# Side-chain edits in a minibinder against a C-type lectin domain-containing protein

A site that mixes exposed hydrophobic side chains with charged ones poses a double problem: a binder must cover the former without leaving the latter buried and unpaired. Here such a site spans helices, strands and loops of a C-type lectin domain-containing protein from Characiphysae, and the binder is a helical, 64-residue minibinder.

Target sequence: MRDQIQTEKEKLQNKLSNIAEEFKNPEWISFRSSLYYMSAEEKDWIQSRDDCRNRGADLVIIKSREEQDFIEMLRRGNRAWIGLSDQTTEGTWKWVDGTALTTDFWWSREPNNFNGNEDCVVTGYNPDDGRPVISILNTWNDDSCVSRSFWICEKNFPF

Starting binder: MSESMSESEEEEFLEALELAVVNFVRENGKEGFEEYIKKMSLEELKEYAKLLEKALKRRRKRQQ

A model of the two together, with the target as the first chain:
């Protein structure tokens, strides 16, 4: 009888712990007509994009200052891949939907790809000592696509 | 009152509950949460589990 009560308690306690652990995992956050997901781990750009696509999304496309402000808040100081690269045509930046870059938020003196290697874009770059930069809009930098970073997915929903 | 809580009221309550759990775990860790629920009676655990299961189902639905 006491053993039955203790067993049932342990079962419920394990269930609750698992639910709390799932609540810690990143979830989709709404901004305007899109949902955004901030990763809890780091991957290279291709792997990050694949993760987004497996979730029915793609890496974030940032089209406005307001969206950049939101992304800066969402990343909470972590550097994050966004959906911008020059992998298709070296030296020509394109979003993951194939559209060309127009509005940008490059950190001063970026991009600086001197070697012509395929480069991908992070937001939240801090060149001085790698410390996170929060609330500064001009935080984009090009980095090697094989570097590891957190990432942000976006999917568009009609609202 | 009880069984006729509006969908909007239930949604707000479950969202607040989820946030409270997230903040608790952030501040106290997994171990702190496990100690907190370890002190609950069986009846308290049953009730809390029902509520958290509802909150989890809503969270999963948001992610579809």
């Amino acid at each position: 009888m006491r053993d039955q009560i203790q067993t049932e308690k342990e079962k419920l306690q394990n269930k609750l712990s698992n639910i709390a652990e799932e609540f810690k995992n990143p979830e989709w956050i709404s901004f305007r007509s899109s949902l955004y997901y901030m990763s809890a781990e780091e991957k290279d750009w291709i792997q990050s994009r694949d993760d987004c696509r497996n979730r029915g999304a793609d890496l974030v496309i940032i089209k406005s200052r307001e969206e950049q402000d939101f992304i800066e808040m969402l990343r909470r100081g972590n550097r994050a891949w966004i959906g911008l690269s020059d992998q298709t045509t070296e030296g020509t930046w394109k979003w993951v939907d194939g559209t060309a870059l127009t509005t940008d938020f490059w950190w001063s003196r970026e991009p600086n790809n001197f070697n012509g290697n395929e480069d991908c874009v992070v937001t939240g770059y801090n060149p001085d000592d790698g410390r996170p930069v929060i609330s500064i809009l001009n935080t984009w930098n090009d980095d090697s696509c094989v570097s590891r970073s957190f990432w942000i997915c976006e999917k568009n929903f009609p609202f | 009152m009880s069984e006729s809580m509006s969908e909007s009221e239930e949604e707000e309550f479950l969202e607040a509950l989820e946030l409270a759990v997230v903040n608790f775990v952030r501040e106290n860790g997994k171990e702190g949460f496990e100690e907190y629920i370890k002190k609950m009676s069986l009846e308290e655990l049953k009730e809390y589990a029902k509520l958290l299961e509802k909150a989890l189902k809503r969270r999963r639905k948001r992610q579809q």

All structures and outcomes here are computed by a predictive model, so actual binding may differ. Each variant is made from, and compared with, the incumbent, the best design so far. Residues belong to the binder unless marked as the target's.

## 1. R59T

In helix 3, R59 hydrogen-bonds to the backbone of target E22, F23 and N25, rests against target F23 and forms a salt bridge with target E27. The variant ranks worse and is dropped. It cannot be placed reliably on the target; threonine is probably too short to cover this patch.

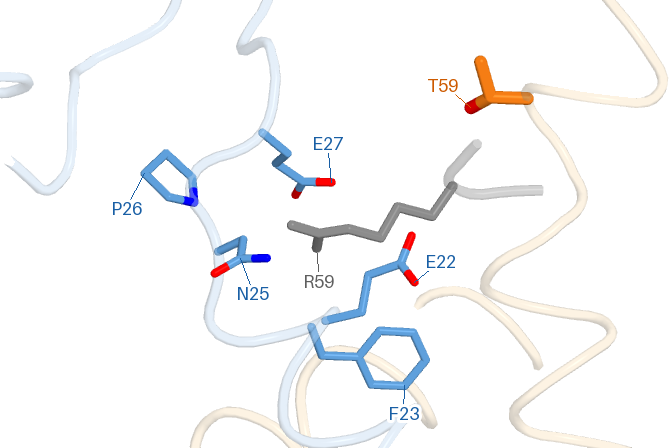
R59T near target E22, F23 and E27, with the old side chain gray, the new one orange and target residues blue. These views use one predicted model apiece and draw its polar contacts as dashes; the text goes by what most predictions agree on, which may be fewer bonds.

## 2. I37V

I37, in helix 2, lies against target Q13 and L16. Predicted affinity is essentially unchanged, and the incumbent stays. Valine keeps these contacts, suggesting that the extra methyl group is dispensable.

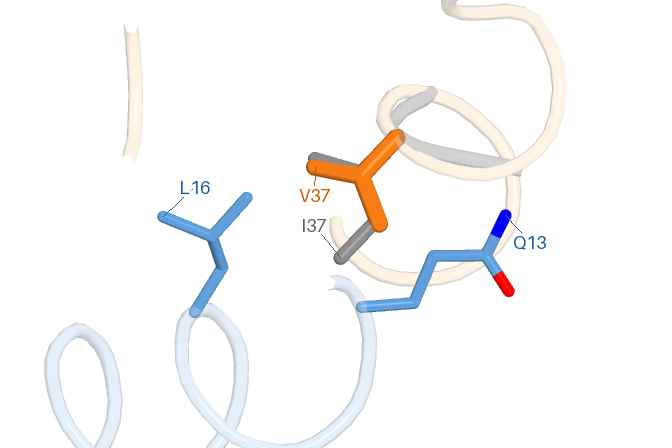
I37V beside target Q13 and L16.

## 3. Q63T

Q63, in the terminal loop, only grazes target P26, E27 and W28. The variant ranks about the same and is not kept. Threonine leans on target E27 without evident benefit.

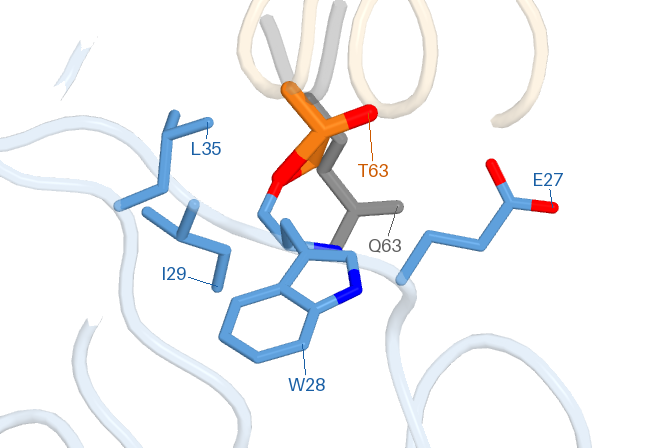
Q63T with target E27, W28, I29 and L35.

## 4. K38E + K46P + E53P

K38 in helix 2 brushes target K9 and Q13, while K46 and E53 in helix 3 form salt bridges with target E8 and K15, respectively. Predicted affinity decreases, and the edits are discarded. No dependable binding mode emerges. Prolines would remove those bridges and probably distort the helix, although no edit is isolated.

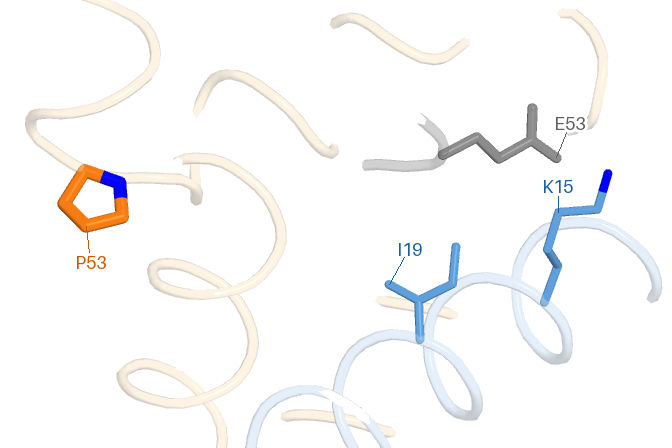
E53P near target K15 and I19.

## 5. E53D + R62Q

E53 pairs with target K15, and R62, late in helix 3, with target E27. This poorer predicted binder is set aside. Its placement is uncertain; the shorter acid, the lost positive charge or both could weaken ion pairing.

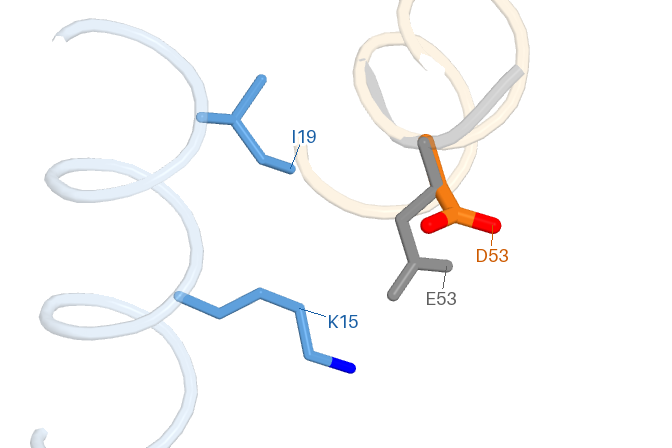
E53D near target K15 and I19.

## 6. R59F

This edit replaces the arginine that engages the target's backbone, F23 and E27. Predicted affinity increases, and the variant becomes the incumbent. F59 sits against target E22, F23 and P26, suggesting that a flat nonpolar ring more than compensates for the lost polar bonds. Helix 1 gains contacts with target P26, M73 and L74, while R62 loses its bridge to target E27.

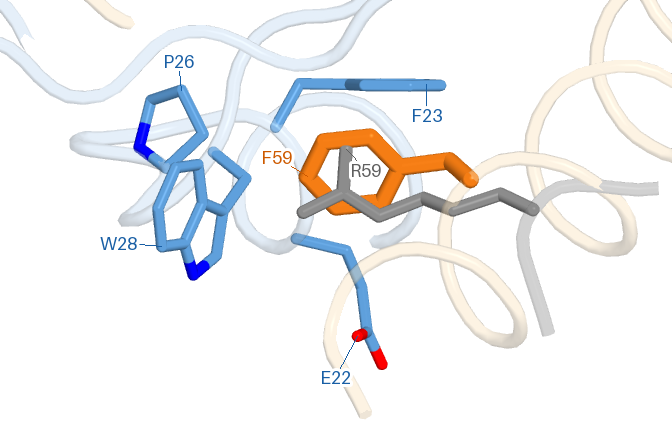
R59F among target E22, F23, P26 and W28.

## 7. Q63N

Q63 now hydrogen-bonds to the backbone of target E27 and W28. The variant ranks worse, so glutamine stays. Asparagine preserves those bonds, but N23 and R26 lose their contacts with target M73 and L74, perhaps because the binder shifts.

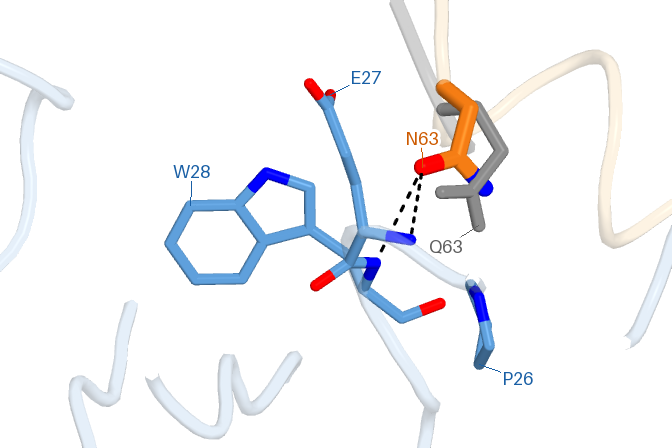
Q63N beside target P26, E27 and W28.

## 8. L19A + S41E

L19 in helix 1 touches target F70; loop residue S41 only skims target K9. Predicted affinity decreases sharply, and neither edit is kept. The complex is no longer modelled with confidence. Lost hydrophobic bulk at position 19 is a plausible cause, but S41E may contribute.

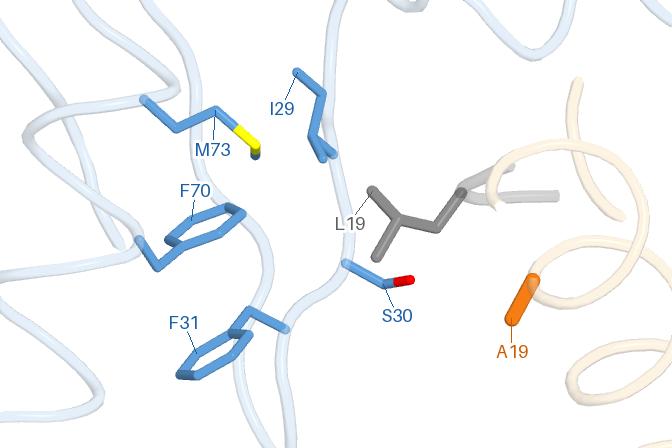
L19A with target I29, F31, F70 and M73.

## 9. F59V

F59 covers target E22, F23 and P26. The valine variant ranks far worse and is rejected. No reliable arrangement is found, and, like threonine, this short branched residue probably cannot span the patch.

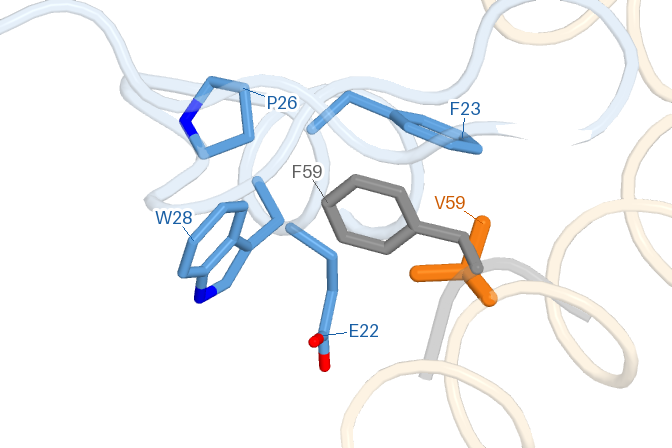
F59V among target E22, F23, P26 and W28.

## 10. F59W

Tryptophan replaces the same ring against target E22, F23 and P26. The edit is expected to reduce affinity greatly, so F59 remains. The binding geometry is unresolved, but the indole may be too bulky for a space that suits phenylalanine.

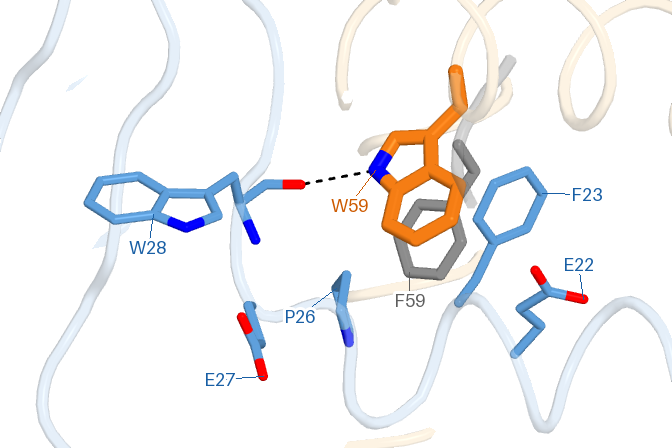
F59W among target E22, F23, P26, E27 and W28.

## 11. E27I

The binder's E27, in helix 1, makes only marginal contact with target R76. The variant is a far poorer predicted binder and is dropped. It has no trustworthy placement. So slight a contact does not explain the loss, though attraction to the arginine may matter.

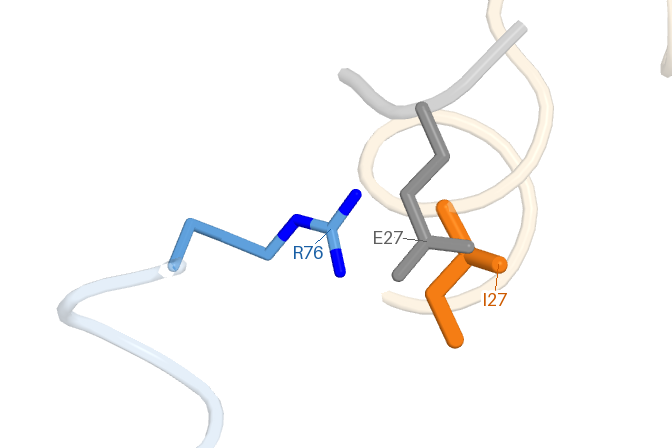
Binder edit E27I near target R76.

## 12. F33L + S41A

F33 in helix 2 spans target L16, S17 and A20, and S41 grazes target K9. The pair ranks worse and is not retained. Leucine reaches only target A20, and alanine makes no consistent contact. Reduced coverage of the target helix is a likely cause, although the edits are not separated.

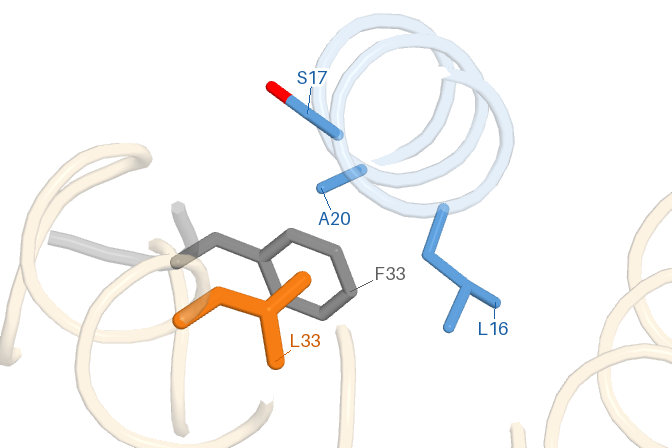
F33L beside target L16, S17 and A20.

## 13. K46R + R62V + Q63N

K46 pairs with target E8, R62 now hydrogen-bonds to target S30 and touches target L35, and Q63 bonds to the backbone of target E27 and W28. Together the edits are expected to enhance affinity, and all are carried forward. R46 keeps the salt bridge, V62 meets target L35 and F157, and N63 keeps the backbone bonds while adding packing against target W28. L19 also reaches target L74. Added nonpolar contact may explain the gain, but no single edit earns the credit, and Q63N alone ranks worse.

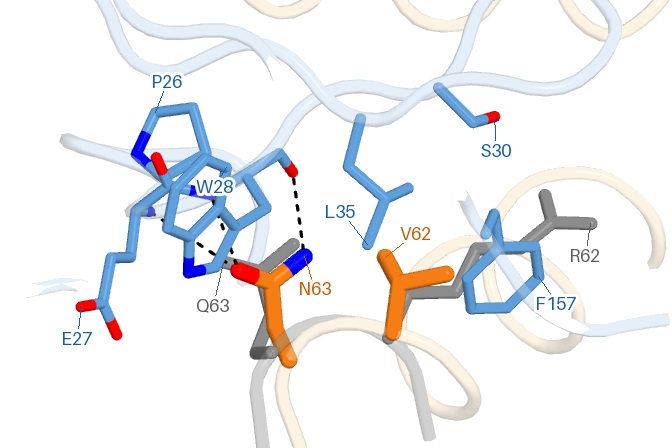
R62V + Q63N with target E27, W28, S30, L35 and F157.

## 14. Y48F

Y48 in helix 3 rests on target L16. Predicted affinity decreases, and tyrosine stays. Phenylalanine keeps that contact, yet L19 loses target L74 and N23 loses its backbone bond to target M73. Local contacts do not explain why the hydroxyl matters.

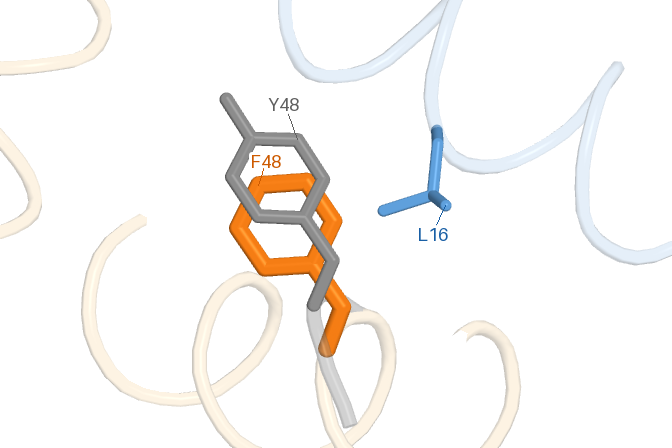
Y48F beside target L16.

## 15. E15Y

E15 in helix 1 touches target F31 and hydrogen-bonds to the backbone of target R32. The variant is a better predicted binder and takes over as incumbent. Tyrosine retains these interactions and also lies along target S30 and R32, so its broader surface probably helps. Elsewhere, E12 pairs with target R32 and L19 reaches target I29, while R58 and N63 lose some contacts.

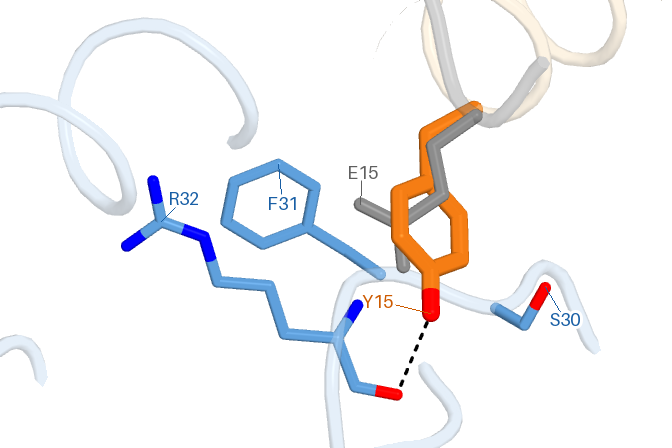
E15Y against target S30, F31 and R32.

## 16. A16Y + V22A

In helix 1, A16 has no persistent target contact, whereas V22 touches target F23 and P26. The combination ranks far worse and is discarded. Y16 reaches target F157 and F159, but A22 loses target P26, Y15 loses target S30 and F31, and the E12 bridge to target R32 breaks. This pattern suggests a displaced helix 1.

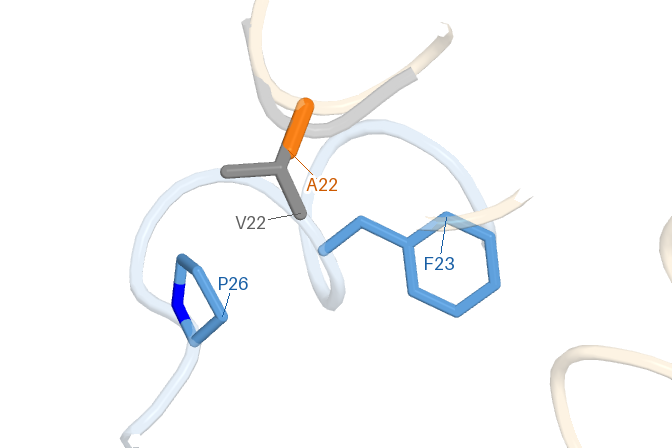
V22A beside target F23 and P26.

## 17. A16Y + I37V

A16 again starts without a steady partner, and I37 contacts target Q13 and L16. This pair ranks better and is adopted. Y16 now settles against target F31 and F70, while V37 keeps the isoleucine's partners. Aromatic packing plausibly helps, since I37V alone is neutral, albeit in an earlier background. The contrast with variant 16 suggests, without proving, that V22A is the liability there.

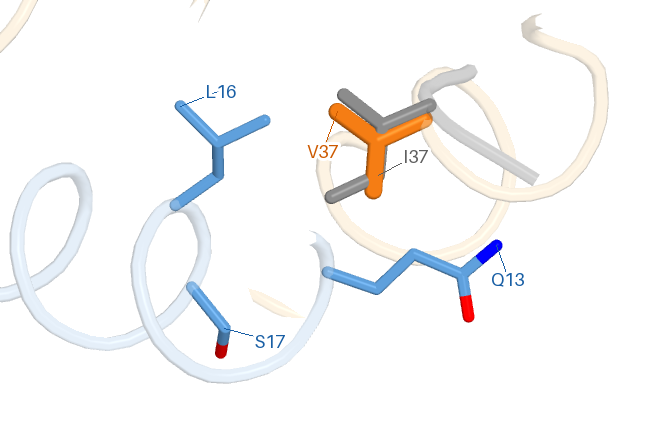
I37V with target Q13, L16 and S17.

## 18. L19E

L19 is now surrounded by target I29, F70, M73 and L74. Predicted affinity decreases steeply, and the incumbent stands. No convincing complex is obtained, probably because burying a carboxylate among nonpolar side chains is costly.

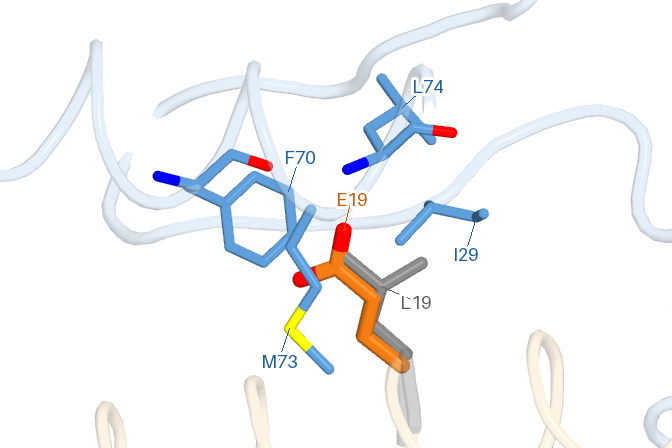
L19E among target I29, F70, M73 and L74.

## The resulting design

Variant 17 is the best overall and ranks far better than the start. It carries E15Y + A16Y + I37V + K46R + R59F + R62V + Q63N, and its interface is predicted with confidence.

Final binder: MSESMSESEEEEFLYYLELAVVNFVRENGKEGFEEYVKKMSLEELREYAKLLEKALKRFRKVNQ

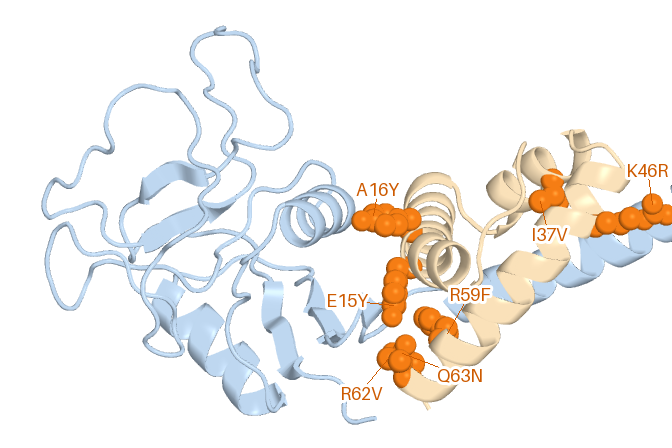
The final complex, with the target pale blue, the binder pale orange and side chains that differ from the start as orange spheres.

## What the target wants from a binder

The predictions favor nonpolar side chains of well-matched size: phenylalanine at 59 against target F23 and P26, and leucine at 19 in the hydrophobic cluster around target F70. Tyrosine suits position 15 beside target F31. Y16, V22, F33 and V62 extend the packing, although their support comes from combined edits. Along the target helix bearing L16, position 37 accepts isoleucine or valine, while 48 prefers tyrosine to phenylalanine.

Around this core, the modelled interface pairs opposite charges: binder E12, E27, R46, E53 and R60 meet target R32, R76, E8, K15 and E22, respectively. The predictions disfavor threonine, valine or tryptophan at 59, an acid at 19 and isoleucine at 27. Less directly, they argue against prolines in helix 3 and smaller side chains at 19, 22, 33 or 53.